Biochemist: An exposed leucine, flanked by a proline and histidines, marks this site on a beta/gamma crystallin domain-containing protein from Streptomyces marokkonensis.

The target sequence is: MVKNALKAVGTILTAVVLATGFSSSASAANRVDCAGRTDFVTLIAPTGVEYCFANAGTLHLSVLTHEIKSGNNRVVVTFHDGEVWRLDQKYLHAHIHGTVVRLDIY

The starting binder, a 63-residue helical miniprotein, is: VPLASLSPAARRRYFEAAFRAMLRRNDTPEAQRELRAMTPEQREAFMESFIEDKERELEEEAQ

Modelled complex:
Amino acid sequence: MVKNALKAVGTILTAVVLATGFSSSASAANRVDCAGRTDFVTLIAPTGVEYCFANAGTLHLSVLTHEIKSGNNRVVVTFHDGEVWRLDQKYLHAHIHGTVVRLDIY
Amino acid sequence: VPLASLSPAARRRYFEAAFRAMLRRNDTPEAQRELRAMTPEQREAFMESFIEDKERELEEEAQ
Repeated sequence: MVKNALKAVGTILTAVVLATGFSSSASAANRVDCAGRTDFVTLIAPTGVEYCFANAGTLHLSVLTHEIKSGNNRVVVTFHDGEVWRLDQKYLHAHIHGTVVRLDIY
Repeated sequence: VPLASLSPAARRRYFEAAFRAMLRRNDTPEAQRELRAMTPEQREAFMESFIEDKERELEEEAQ
């Protein structure tokens, strides 16, 4: 049995914690693995690619977006053309059409 | 000419043109990469969603 090989996977967990998504005490919003969770803010591209974000704060990005889910947050979205949308409800799922360049999570 | 006074077919053609203009304005490298990656079916769904939103906005304005 190769059960000892599974114990070496601990480096993956360390890399994930250091590199990407942990609950930051800095309160900075950050991109995270979606991991099947529904409580994240999620941007969904027209191709179906999902971008998930955790923690309150501001992100600067460039994502052509078709759908947004607010998850356990209220969200303000700024588009490439300067248009601003407010999603004032948690667990809202809406269609949007444009390149999101700023995401404010509350 | 008010959009609400157009025939349904003419209004749809106007919104299809507006959709293409919206895509042209999204000229960042990341957006252009996404545009090139869409299948025809994904592009159609994106356009239909855009048109539905524009028709909803028009209805709200006209009361």

Structural biologist: That leucine is target L64, on a strand, with P46, H66 and H97 nearby. All structures and outcomes here come from comparing computed models, and none is measured. Each variant is judged against the parent sequence, the best design so far.

Biochemist: Binder F46, in helix 3, rests against target P46, L64, H66 and H97. How does F46T alter recognition of the target?

Structural biologist: Predicted recognition worsens greatly, and no reliable binding arrangement emerges. Threonine is probably too small to cover the surface that the ring spans.

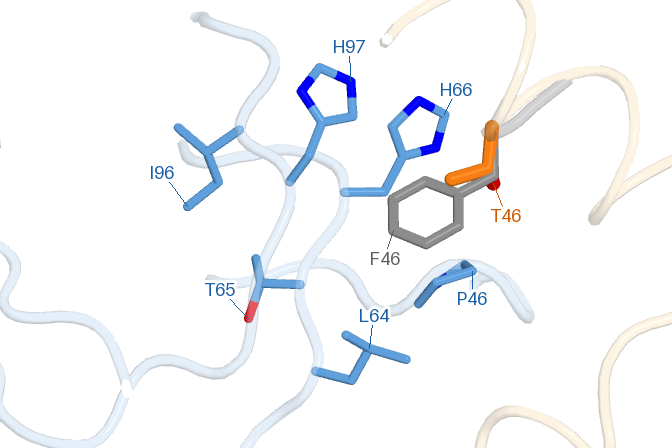
F46T near target P46, L64, H66 and H97, with the old side chain gray, the new one orange and target residues blue. The close-ups each come from a single predicted structure, whose polar contacts are dashed; the description keeps to bonds found in a majority of the models.

Biochemist: Binder T28, in a loop, hydrogen-bonds to target S62. Binder E34, in helix 2, touches target A45, P46 and L64 and hydrogen-bonds to T47. Does T28H/E34V improve complementarity?

Structural biologist: No, modelled binding worsens. Histidine keeps the bond to target S62, and binder A31 now meets target T99, but valine loses target T47. That loss may be the cost, though neither change is isolated.

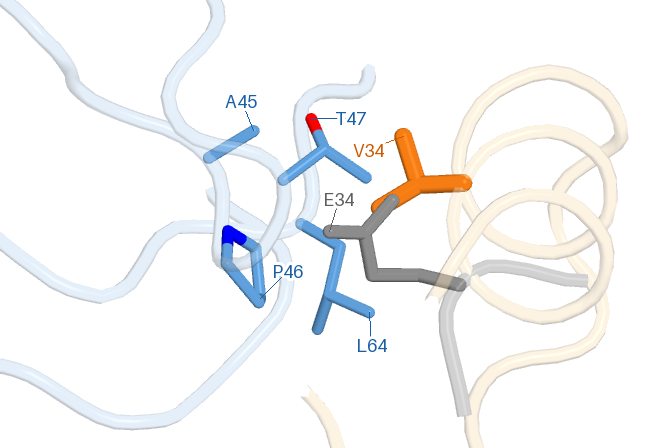
E34V beside target A45, P46, T47 and L64.

Biochemist: Binder R25, in helix 1, only grazes target H80, while F46 covers the patch around target L64. Is R25Y/F46Y favourable?

Structural biologist: No, it is predicted to be highly unfavourable. The binder cannot be placed with confidence, so there are no contacts to show which tyrosine is responsible.

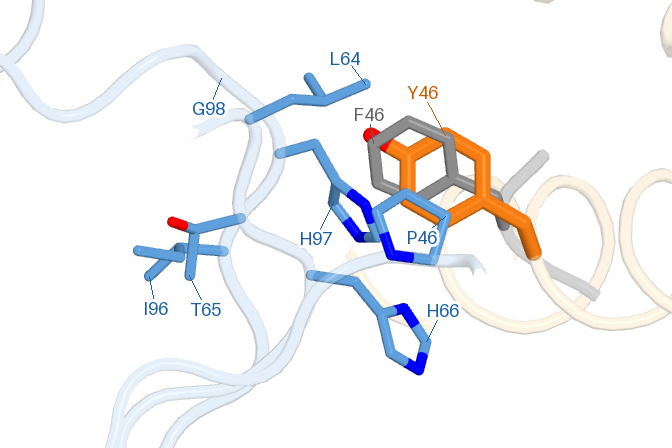
F46Y among target P46, L64, T65, H66, H97 and G98.

Biochemist: Binder N26, in a loop, touches target L64 and hydrogen-bonds to the backbone and side chain of T99. Would N26E bind any differently?

Structural biologist: Yes, more strongly in the prediction, so N26E enters the parent sequence. Glutamate keeps those contacts and also lies against target G98. Its extra length or its charge may suit this strand.

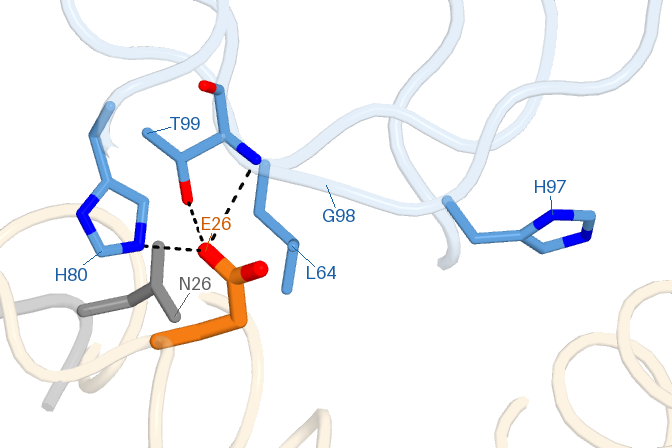
N26E beside target L64, G98 and T99.

Biochemist: Imagine changing only binder E57, a helix 3 residue without lasting target contact. How would E57Q compare?

Structural biologist: Expected affinity is roughly unchanged, and the parent sequence stays. Glutamine finds no steady partner either, which probably explains why removing the charge matters so little.

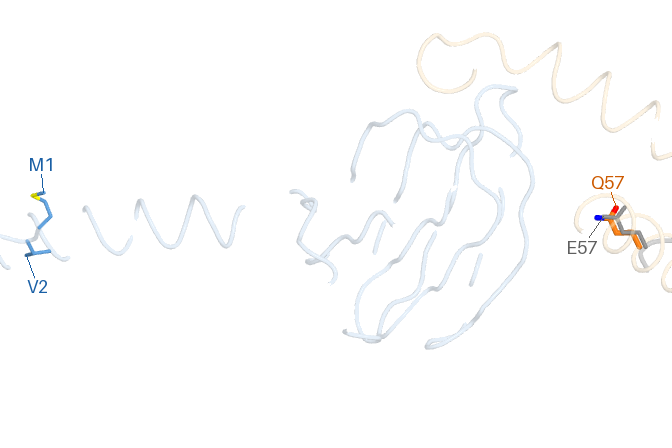
E57Q with target M1 and V2.

Biochemist: Binder A37, in helix 2, brushes target T47, and F46 still sits on target P46, L64, H66 and H97. How does A37H/F46Y alter recognition?

Structural biologist: Predicted recognition improves, and both changes are carried forward. Histidine remains peripheral, while tyrosine keeps the ring's contacts and adds hydrogen bonds to the backbone of target T65 and G98. Binder E26 also settles against target T99. The hydroxyl is the likeliest contributor, though it isn't isolated. The earlier setback with F46Y may reflect R25Y or the absence of binder E26.

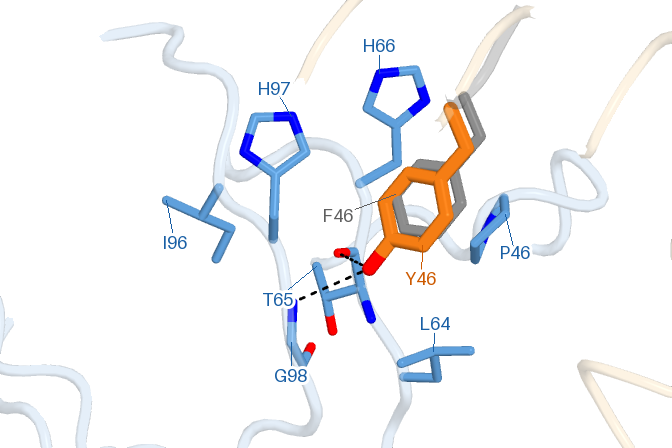
F46Y with target P46, L64, T65, H66, H97 and G98.

Biochemist: Binder E26 now touches target L64, G98 and T99, hydrogen-bonding to the last. Does E26N improve complementarity?

Structural biologist: No, computed binding worsens. Asparagine makes the same contacts, so they don't explain the difference, but glutamate is now preferred in two backgrounds.

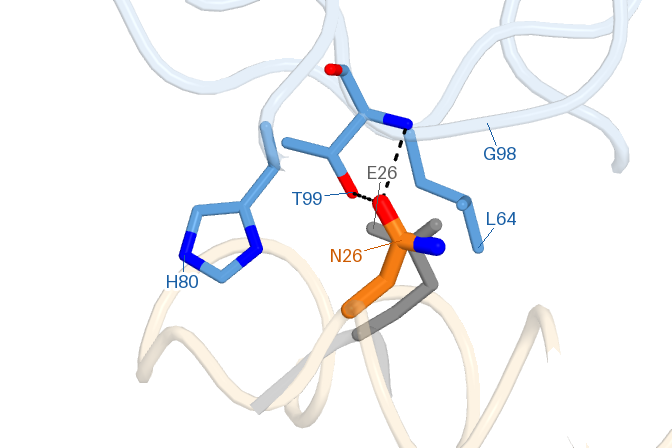
E26N beside target L64, G98 and T99.

Biochemist: Binder E26 and E34 hydrogen-bond to target T99 and T47 respectively, and both touch L64. Is E26T/E34H favourable?

Structural biologist: No, the prediction is strongly unfavourable. Threonine retains only a bond to target T99. Histidine keeps target L64 but trades A45, P46 and T47 for Y51, and binder T28 slips off target H80. Both replacements may lack glutamate's flexible reach.

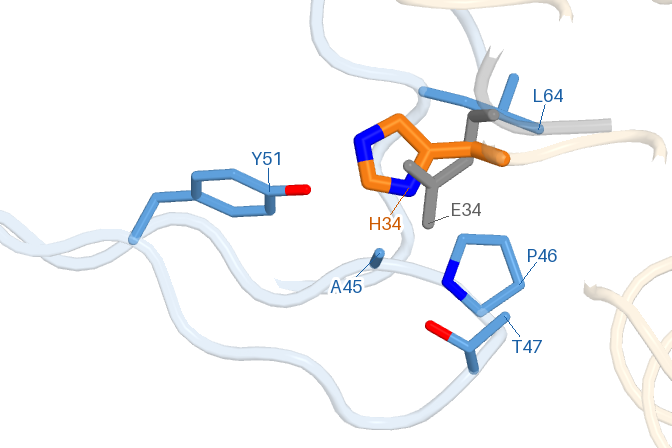
E34H among target A45, P46, T47, Y51 and L64.

Biochemist: Binder M38, in the loop before helix 3, leans on target P46. Would M38K bind any differently?

Structural biologist: Yes, it is predicted to bind far more weakly, with no dependable docking. Methionine offers the proline ring a nonpolar partner, whereas lysine probably brings a charge that is costly to bury.

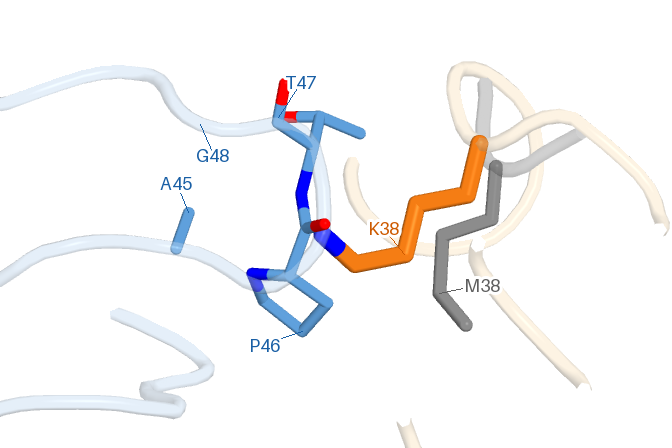
M38K near target A45, P46, T47 and G48.

Biochemist: Binder Y46 bonds to the backbone of target T65 and G98, and binder S49, a helical turn away, to target H66 and H97. Imagine Y46T/S49T. How would it compare?

Structural biologist: Expected affinity is much lower, and the binder's placement becomes uncertain. As with F46T, losing the ring could be enough, so the effect of S49T remains unknown.

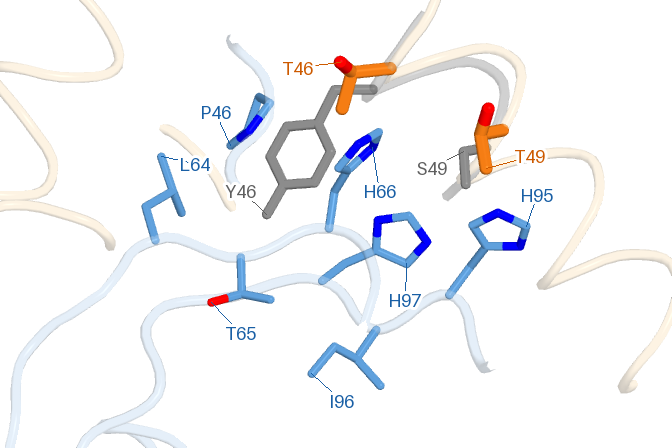
Y46T/S49T with target P46, L64, T65, H66 and H97.

Biochemist: Binder D27, in a loop, skims target H80, while E34 fits against target A45, P46, T47 and L64. How does D27I/E34W alter recognition?

Structural biologist: Modelled recognition worsens sharply, leaving no convincing complex. Bulky tryptophan probably cannot reproduce glutamate's bonds to target T47, though a nonpolar residue in the binder's loop could also hurt.

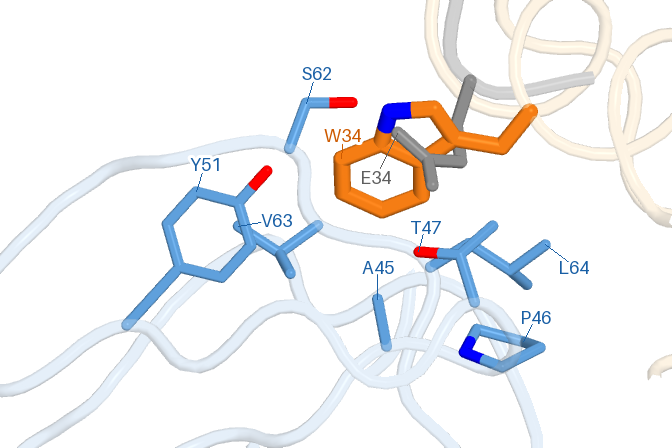
E34W near target A45, P46, T47, Y51 and L64.

Biochemist: Binder M38 touches target P46. Binder F50, in helix 3, lies against target H97 and hydrogen-bonds to it through its own backbone. Does M38Y/F50S improve complementarity?

Structural biologist: No, predicted binding is far worse, without a trustworthy arrangement. Tyrosine may crowd the proline, serine may leave the histidine uncovered, or both.

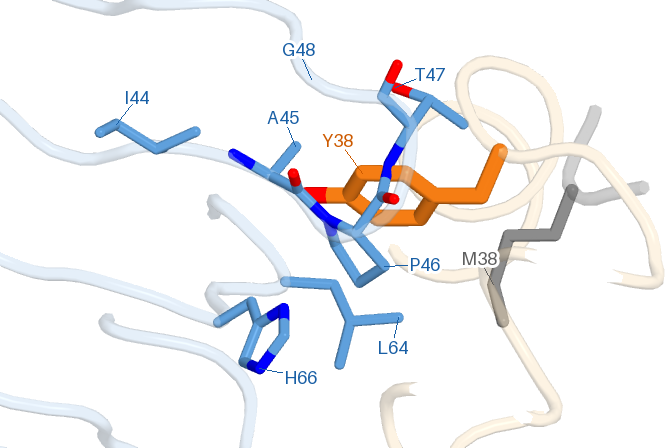
M38Y near target A45, P46, T47, L64 and H66.

Biochemist: Binder E26 bonds to target T99, and binder Y46 spans target P46, L64, T65, H66 and H97. Is E26Y/Y46R favourable?

Structural biologist: No, it is computed to be very unfavourable, and no clear binding mode emerges. Arginine presumably suits the partly nonpolar patch poorly, but the glutamate is lost too, so the causes can't be separated.

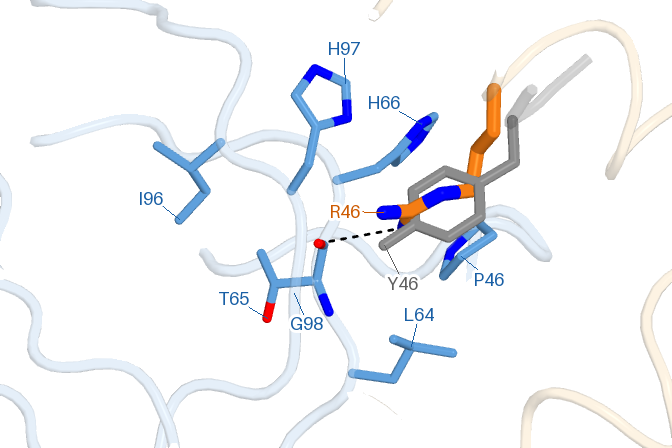
Y46R among target P46, L64, T65, H66 and H97.

Biochemist: Binder L35, in helix 2, meets target L64, and binder F50 meets target H97. Would L35H/F50L bind any differently?

Structural biologist: Yes, much more weakly by prediction, with no settled position on the target. A polar histidine may be a poor neighbour for target L64, and leucine may not replace an aromatic face against H97.

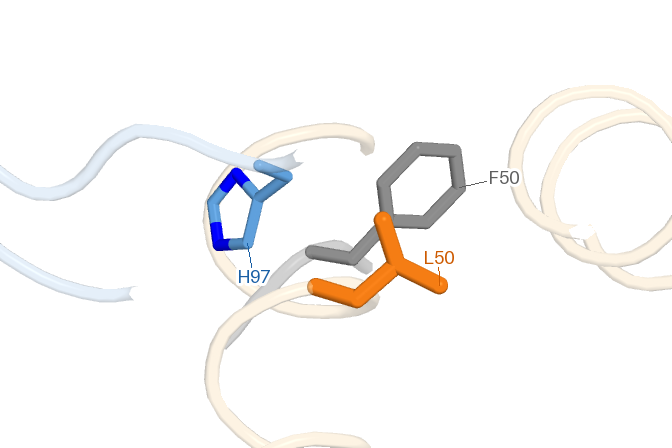
F50L beside target H97.

Biochemist: Binder V1, at the chain's start, has no steady target contact, while L35 touches target L64. Imagine V1P/L35I. How would it compare?

Structural biologist: Predicted affinity is higher, and both changes join the parent sequence. Proline makes no lasting contact, isoleucine still touches target L64, and binder E26 loses its packing against target T99 while keeping the hydrogen bonds. These contacts don't explain the gain. Isoleucine's branching might fit better, but proline could contribute.

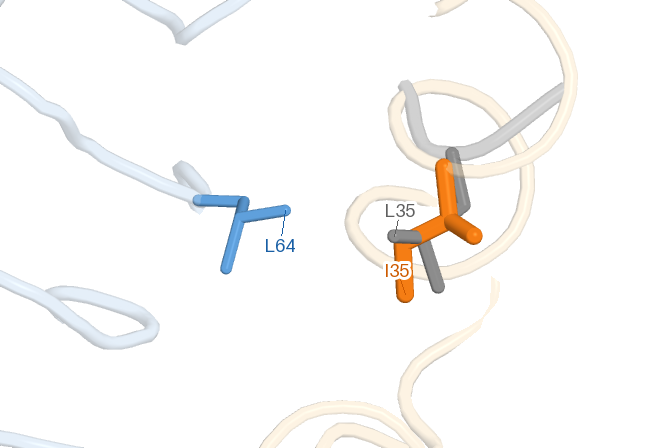
L35I beside target L64.

Biochemist: Binder E34 hydrogen-bonds to target T47, and binder D53, in helix 3, rests on target H97. How does E34V/D53M alter recognition?

Structural biologist: Predicted recognition worsens greatly. Methionine keeps target H97 and reaches W85, but valine gives up target A45 and T47, and binder Y46 loses target L64. The missing bonds to target T47 are again a plausible cause, although position 34 is never changed alone.

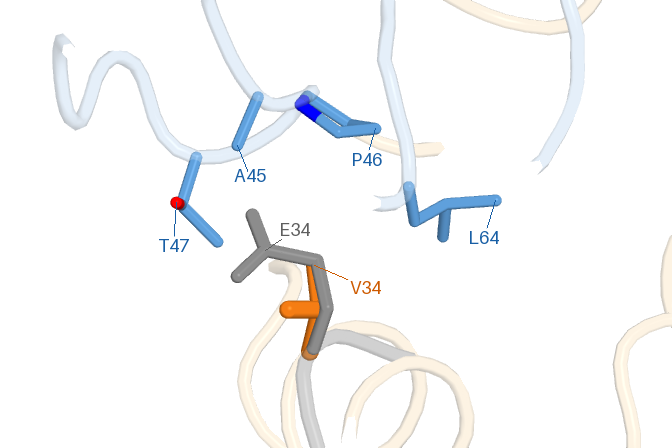
E34V with target A45, P46, T47 and L64.

Biochemist: Which design comes out best overall?

Structural biologist: The one carrying V1P/N26E/L35I/A37H/F46Y. It is predicted to bind far better than the start, and its interface is modelled with confidence.

Its sequence is: PPLASLSPAARRRYFEAAFRAMLRREDTPEAQREIRHMTPEQREAYMESFIEDKERELEEEAQ

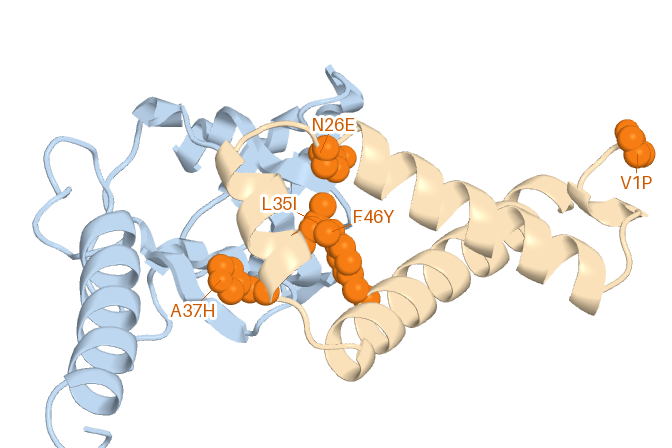
The whole final complex, with the target pale blue, the binder pale orange and side chains that differ from the start as orange spheres.

Biochemist: What does this target want from a binder?

Structural biologist: The predictions favour nonpolar cover over target P46 and L64, surrounded by hydrogen bonds. At the centre they favour an aromatic ring at binder position 46, with tyrosine also able to reach the backbone of target T65 and G98. Around it, binder I35 meets target L64, binder M38 meets target P46, and binder M22 and F50 lie against target H97.

At the edges, they favour glutamate at binder position 26 for target T99, and probably at position 34 for target T47. Small polar side chains complete the modelled rim, with binder D27 bonding to target H80, binder T28 to target S62, and binder S49 to target H66 and H97, though their separate contributions are unknown.

The clearest things to avoid in the binder are threonine at position 46 and lysine at 38. Replacing binder E34 or F50 also looks costly, but that evidence comes only from paired changes.